# An antibody Fv against the bromodomain of Bromodomain-containing protein 2

Target, the bromodomain: RVTNQLQYLHKVVMKALWKHQFAWPFRQPVDAVKLGLPDYHKIIKQPMDMGTIKRRLENNYYWAASECMQDFNTMFTNCYIYNKPTDDIVLMAQTLEKIFLQKVASM

Starting Fv, each chain numbered sequentially: VH: QVQLVQSGAEVKKPGASVKVSCKAFGYDFTDSFIHWVRQAPGQGLEWVGWIHPGEARTNYAQKFQGRVTMTRDTSISTAYMELSRLRSDDTAVYYCARLGEDETGPDIWGQGTMVTVSS VL: DIQMTQSPSSVSASVGDRVTIACRASESIDGDLNWYQQRPGKAPQLLIYAADDLQSGVPSRFSGSGSGTDFTLTINSLQPEDFATYYCQQGDGLKQTFGGGTKLEIK

Folding the sequences together gives this model.
């Protein structure tokens, strides 16, 4: 379904996050084999990434903005669950999440 | 108006240290990375490192590890870069730069601080 | 660390010419590449971010393209104010690397 809020999530929020220099670890699903993370899928039961979210937005997968916002939240939360608070990837995720929340607040 | 204002030129002897300041105006200092970039006379741009003022986290180029320290004072919206054990090839203009509003790269640059290292 | 190779190191051109400057990364950086203009005695100014997006206030005669390892900056119909040095820069993985620069001189 297409709504004004889903269009905003696609054209404003995803556009800003996707091109951010910290976005590269989040543009595709975590490849646990390539990254040498054998426990990743034991710890993270609902993997999520911006490539998947972007494809869902492009294919009108979502019925409501809240579904898309939950996917973003899952992606950020997975990063905070799997990694140590002092890991650089957590700072990258926190930076992207601040932008996400700022843009959503204007929705 | 968003602006970064740096401290004045410095002349130092080899073996000394220098501390350059970068005061931010017109935005929330704690929400944006401050990058430090230097340029030797007639040469290209060289990244020194960054500081995230909100977290006080830093990342330094390998070449400067052990000689550079980046700090900040959030009460006066000022970032600092200190370079120790100076050598003549550290002579350069040192810039601070803020990461842009769309967070894709430095978009606001300070005016530069010339640091001259000579015997 | 990622190395950024710019070519040519200098180019002579006339007002009205079209100029293309290349930047190559030693490994894939997706689209995380910026272009800067530096006039003599001045700080660098951001022209292009995320490979192909114009910074606000930059004339439309500037364009960027590329993805992965090979990137270009194109200036259509050179103006007198465009004679400067141009740098590419990548910000992947929390580290920043500049290319060696391309000096654009009036013929």

All structures and binding effects described here were inferred by computation, not observed.

## 1. Heavy Phe33Met/Glu103Ile, light Gly93Met

In the starting template, heavy Phe33 lay against target Phe22 and Leu91, while heavy Glu103 and light Gly93 grazed target His20 and Trp24, respectively. In this variant, predicted binding was weaker. No reliable pose emerged, so loss of the aromatic ring was only one possible cause.

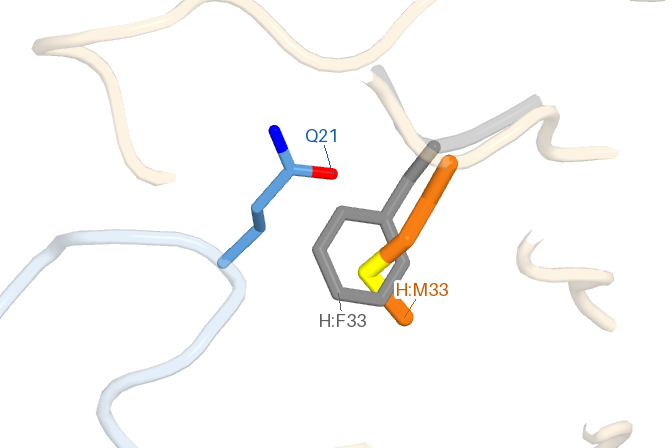
Heavy Phe33Met near target Gln21, with the old binder overlaid on the new pose (old side chain gray, new orange, target residues blue). These views use one predicted model apiece and draw its polar contacts as dashes; the discussion ignores those that don't recur across predictions.

## 2. Heavy Thr104Val, light Leu94Tyr

Heavy Thr104 touched target His20, and light Leu94 rested on target Asp88 and Met92. With both substituted, the template was expected to remain the better binder. The candidate could not be placed with confidence, and neither substitution could be blamed individually.

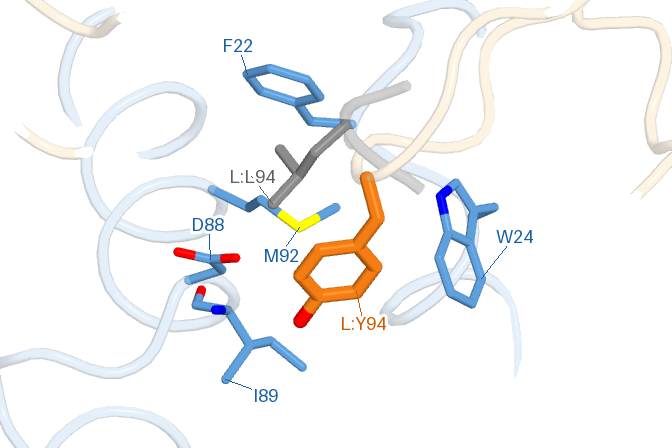
Light Leu94Tyr with target Phe22, Trp24, Asp88, Ile89 and Met92.

## 3. Light Asp92His

Light Asp92 sat against target Trp24. When histidine was tried, modelled binding rose, and the candidate became the template. The tryptophan contact persisted, and light Asp32 gained one with target Gln21. An imidazole ring probably suited the indole surface better than a carboxylate did.

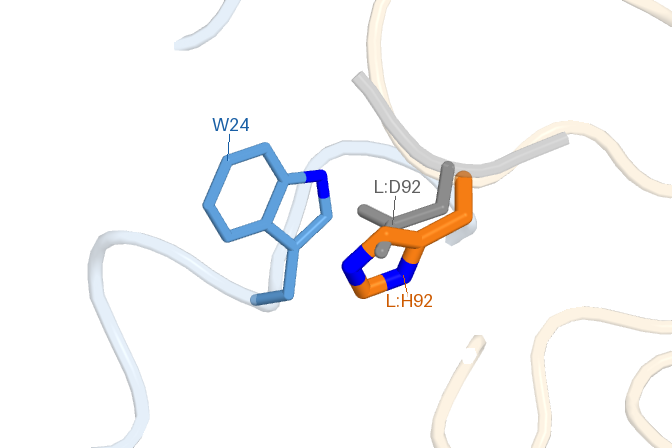
Light Asp92His beside target Trp24.

## 4. Heavy Phe33Asn/His52Trp, light Gly93Phe

Heavy Phe33 covered target Phe22 and Leu91, heavy His52 had no lasting contact, and light Gly93 skimmed target Gln21, Phe22, Trp24 and Met92. Modelled with the target, the variant seemed a far weaker binder. Its pose was uncertain, but removing the heavy Phe33 ring or crowding the other two sites could have spoiled the fit.

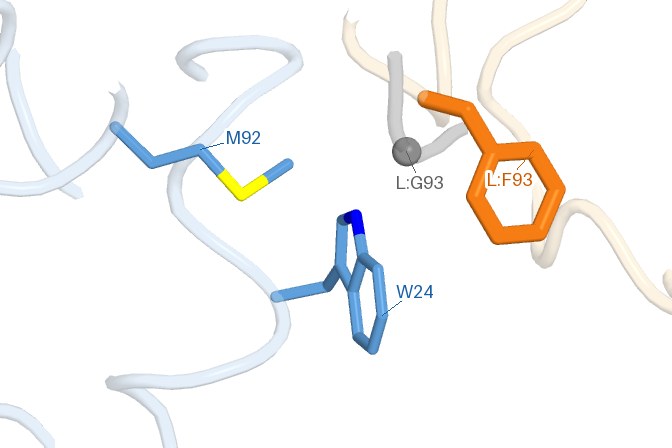
Light Gly93Phe with target Trp24 and Met92.

## 5. Heavy Gly100Leu

Heavy Gly100 made no consistent target contact. In the leucine variant, predicted binding was about as strong as in the template, which was retained. Leucine found no partner either. Heavy Glu101 gained contacts with target His20, Thr95 and Lys98, perhaps offset by losses that included the salt bridge from light Asp52 to target Lys19.

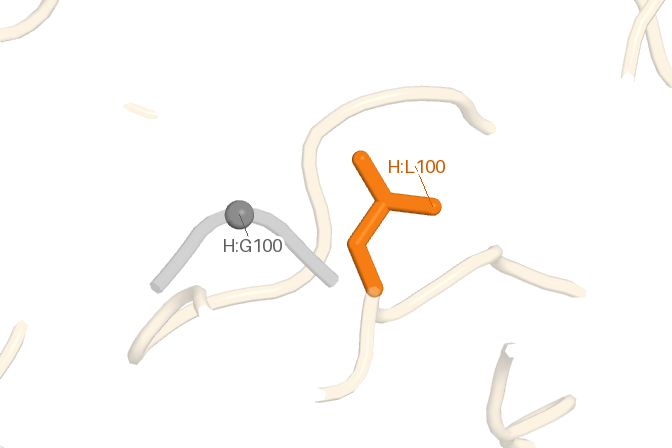
Heavy Gly100Leu, with the old binder overlaid on the new pose and no target residue near enough to draw.

## 6. Light Asp30Glu

Light Asp30 formed a salt bridge with target Arg27. With glutamate there, the template was expected to be roughly matched, and it was kept. The bridge survived, suggesting that either length of acid served. Heavy Arg57 added hydrogen bonds to the target backbone, while heavy Asp31 lost its pairing with target Lys98.

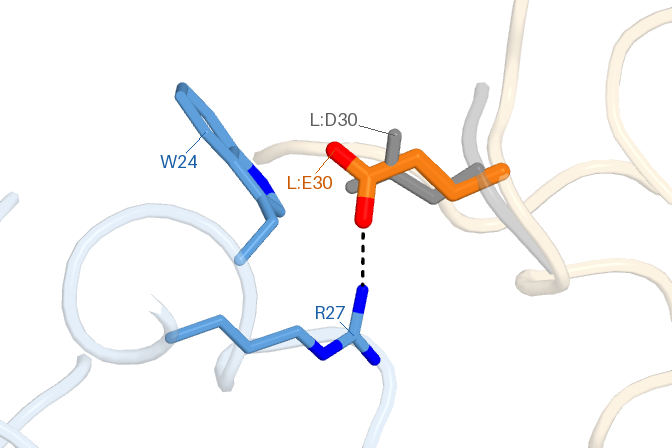
Light Asp30Glu with target Trp24 and Arg27.

## 7. Heavy Glu103Gly

Heavy Glu103 only brushed target Ala16 and Lys103. When glycine was tried, computed binding improved, giving a new template. Glycine lay lightly against target Lys19, His20 and Gln21, and heavy Arg57 gained a hydrogen bond to the backbone of target Asp87. Shedding a little-used charged side chain may have let the loop settle more comfortably.

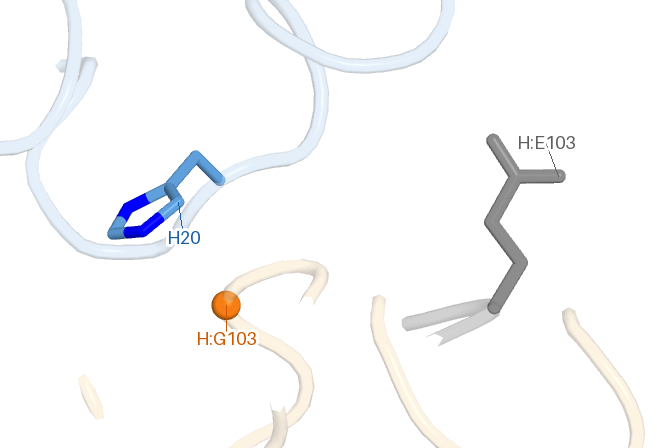
Heavy Glu103Gly near target His20, with the old binder overlaid on the new pose.

## 8. Heavy Gly54Glu/Ala56Gly, light Gly91Thr

Heavy Gly54 and Ala56 had no stable partners, and light Gly91 scarcely reached target Gln21. The modelled variant appeared a weaker binder than the template. Heavy Glu54 paired with target Lys98 and light Thr91 pressed on target Gln21, but heavy Phe33 and His52 parted from target Leu91. The lost hydrophobic packing plausibly outweighed the gains.

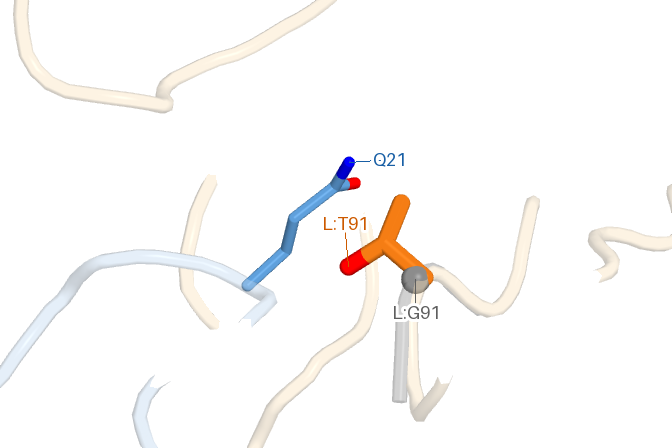
Light Gly91Thr beside target Gln21.

## 9. Heavy Arg57Asn

Heavy Arg57 hydrogen-bonded to the backbone of target Thr86 and Asp87, lay along target Thr86 and Leu91, and formed a salt bridge with target Asp88. In the asparagine variant, predicted binding was weaker than in the template. Of those contacts, only the one with target Leu91 remained. The short, neutral amide presumably lacked the reach and charge that this acidic stretch favored.

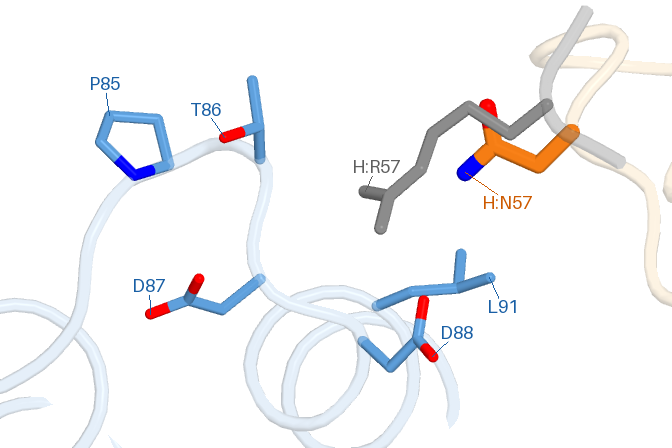
Heavy Arg57Asn with target Pro85, Thr86, Asp87, Asp88 and Leu91.

## 10. Heavy Asp102Leu, light His92Thr

Heavy Asp102 paired with target Lys103, and light His92 leaned on target Trp24. With both replaced, the template was predicted to stay ahead. Threonine still met the tryptophan, but leucine could form no salt bridge, and heavy Arg57 lost its own with target Asp88. The missing ion pairs offered a likely explanation, although losing the histidine ring may also have mattered.

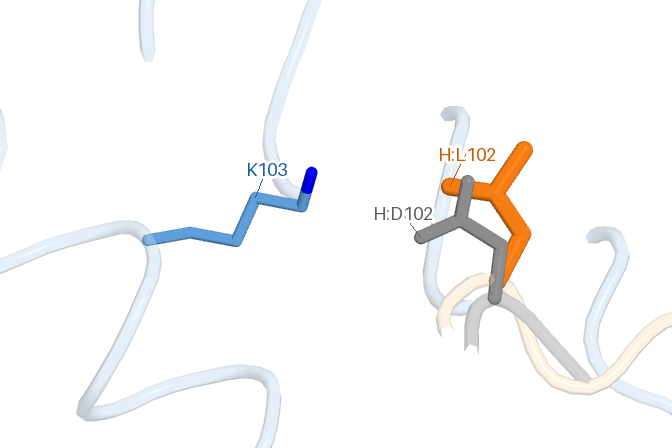
Heavy Asp102Leu beside target Lys103.

## 11. Heavy Glu55Lys, light Leu94Tyr

Heavy Glu55 grazed target Leu91 and Gln94, while light Leu94 contacted target Phe22, Asp88 and Met92. When this pair was tried, modelled binding rose, and both substitutions were carried forward.

Lysine lay against target Leu91, and tyrosine spanned target Trp24, Asp88 and Met92. Heavy Trp50 and Asn59 also engaged target Asp88. Charge reversal near an acidic patch and a broader aromatic surface could both have helped. Since the same tyrosine had appeared in the weaker candidate 2, any benefit from it may have depended on context.

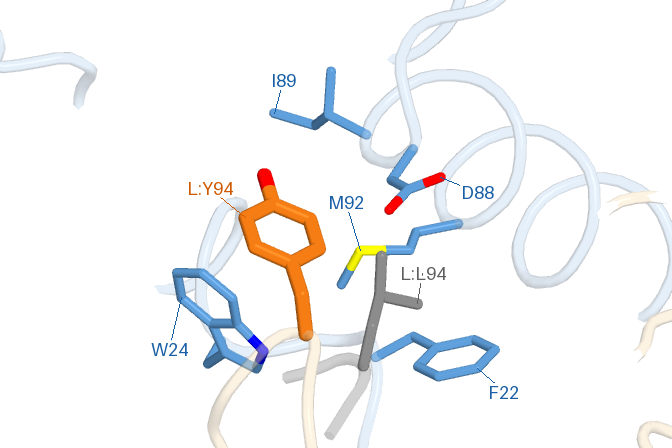
Light Leu94Tyr with target Phe22, Trp24, Asp88, Ile89 and Met92.

## 12. Heavy Thr104Val, light Asp30Asn/Gly93Ser

Heavy Thr104 now had no persistent contact, light Asp30 paired with target Arg27, and light Gly93 brushed target Trp24. The modelled variant seemed a stronger binder and became the template.

The new side chains made little or no contact, and the salt bridge from light position 30 disappeared. Elsewhere, heavy Phe33 extended onto target Met92 and Thr95, and heavy His35 hydrogen-bonded to target Gln21. The gain was probably indirect and could not be assigned to one substitution.

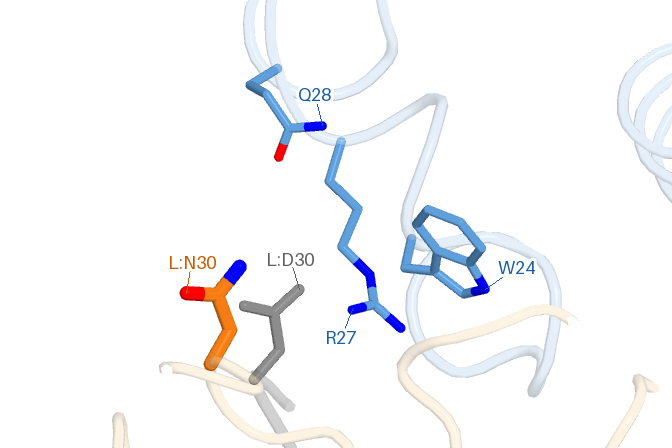
Light Asp30Asn with target Trp24, Arg27 and Gln28.

## 13. Heavy Arg57Asn

In this template, heavy Arg57 still engaged target Thr86, Asp87, Asp88 and Leu91. In the asparagine variant, predicted binding was slightly weaker. Again only the leucine contact survived. The penalty was milder than in candidate 9, perhaps because heavy Trp50 and Asn59 now also held target Asp88.

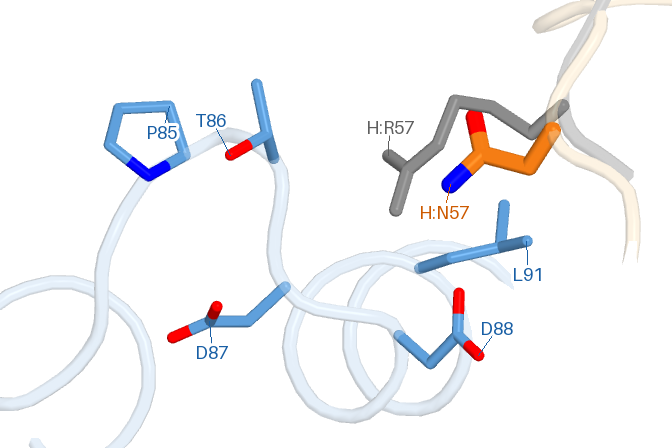
Heavy Arg57Asn with target Pro85, Thr86, Asp87, Asp88 and Leu91.

## 14. Heavy Leu99Thr/Gly103Thr, light Asn34Ser

All three original residues bordered target Gln21. Heavy Leu99 rested on it and on target Phe22, heavy Gly103 shared a backbone hydrogen bond with it, and light Asn34 just reached it. With these substitutions made, the template was expected to be by far the better binder. No dependable pose was found, though lost leucine packing or a β-branched residue in place of glycine could have disturbed the loop.

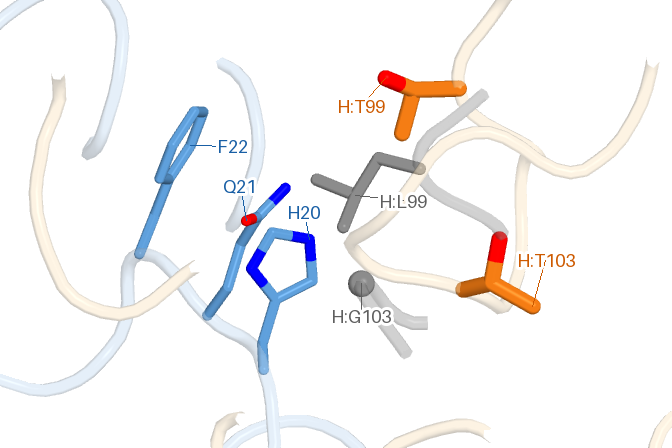
Heavy Leu99Thr/Gly103Thr with target His20, Gln21 and Phe22.

## 15. Heavy His52Tyr/Arg57Asn/Gly103Ala

Heavy His52 touched target Leu91, heavy Arg57 held the target's acidic stretch, and heavy Gly103 bonded to the backbone of target Gln21. When the three substitutions were tried, computed binding dropped steeply, and the pose was unresolved. Heavy Arg57Asn alone had cost little on this template, which suggested that added bulk at the other positions, or the combination, was responsible.

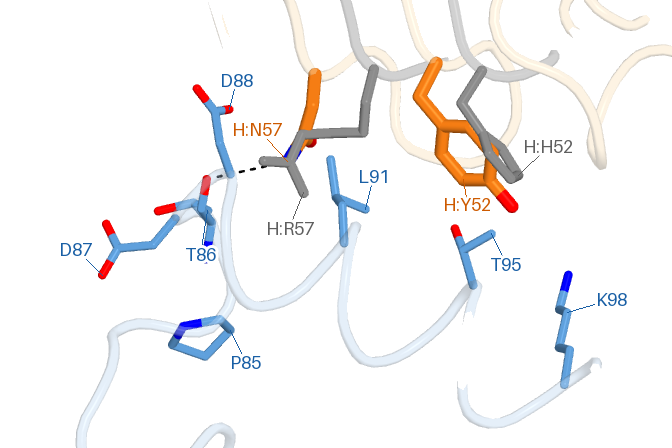
Heavy His52Tyr/Arg57Asn with target Pro85, Thr86, Asp87, Asp88, Leu91, Thr95 and Lys98.

## What the predictions favored

Candidate 12 was the best overall and was predicted to bind far better than the starting Fv. It carried heavy Glu55Lys/Glu103Gly/Thr104Val and light Asp30Asn/Asp92His/Gly93Ser/Leu94Tyr.

Final sequence: VH: QVQLVQSGAEVKKPGASVKVSCKAFGYDFTDSFIHWVRQAPGQGLEWVGWIHPGKARTNYAQKFQGRVTMTRDTSISTAYMELSRLRSDDTAVYYCARLGEDGVGPDIWGQGTMVTVSS VL: DIQMTQSPSSVSASVGDRVTIACRASESINGDLNWYQQRPGKAPQLLIYAADDLQSGVPSRFSGSGSGTDFTLTINSLQPEDFATYYCQQGHSYKQTFGGGTKLEIK

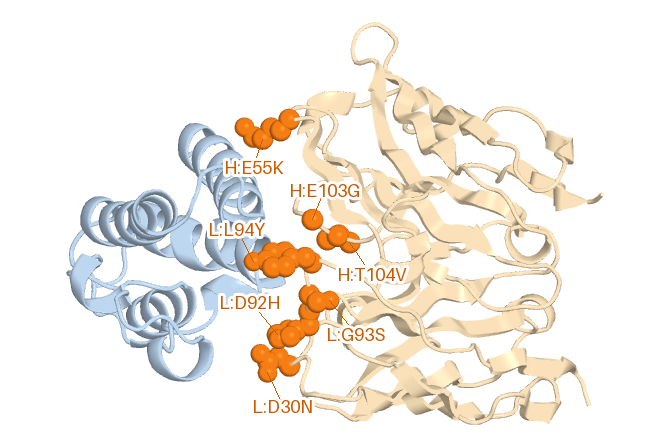
The final complex, with the target pale blue, the binder pale orange and side chains that differ from the start as orange spheres.

The predictions favored aromatic cover for target Phe22, Trp24, Leu91 and Met92, supplied by heavy Phe33, Trp50 and His52 and light His92 and Tyr94. Around this core they favored complementary charge. The long, basic heavy Arg57 met target Asp88, with lysine nearby at heavy position 55. Heavy Asp31 and Asp102 faced target Lys98 and Lys103, while light Asp32 and Asp53 faced target Arg27 and Lys19. Target Gln21 was held by heavy His35, Leu99 and the backbones of heavy Gly103 and Gly105, with glycine the best residue tried at heavy position 103.

The models argued against exchanging heavy Arg57 for a short, neutral residue. Less directly, since the evidence came from combined substitutions, they disfavored replacing heavy Phe33, Leu99 or Asp102 and enlarging heavy His52, heavy Gly103 or light Gly91. A new peripheral salt bridge did not appear to repay packing lost at target Leu91.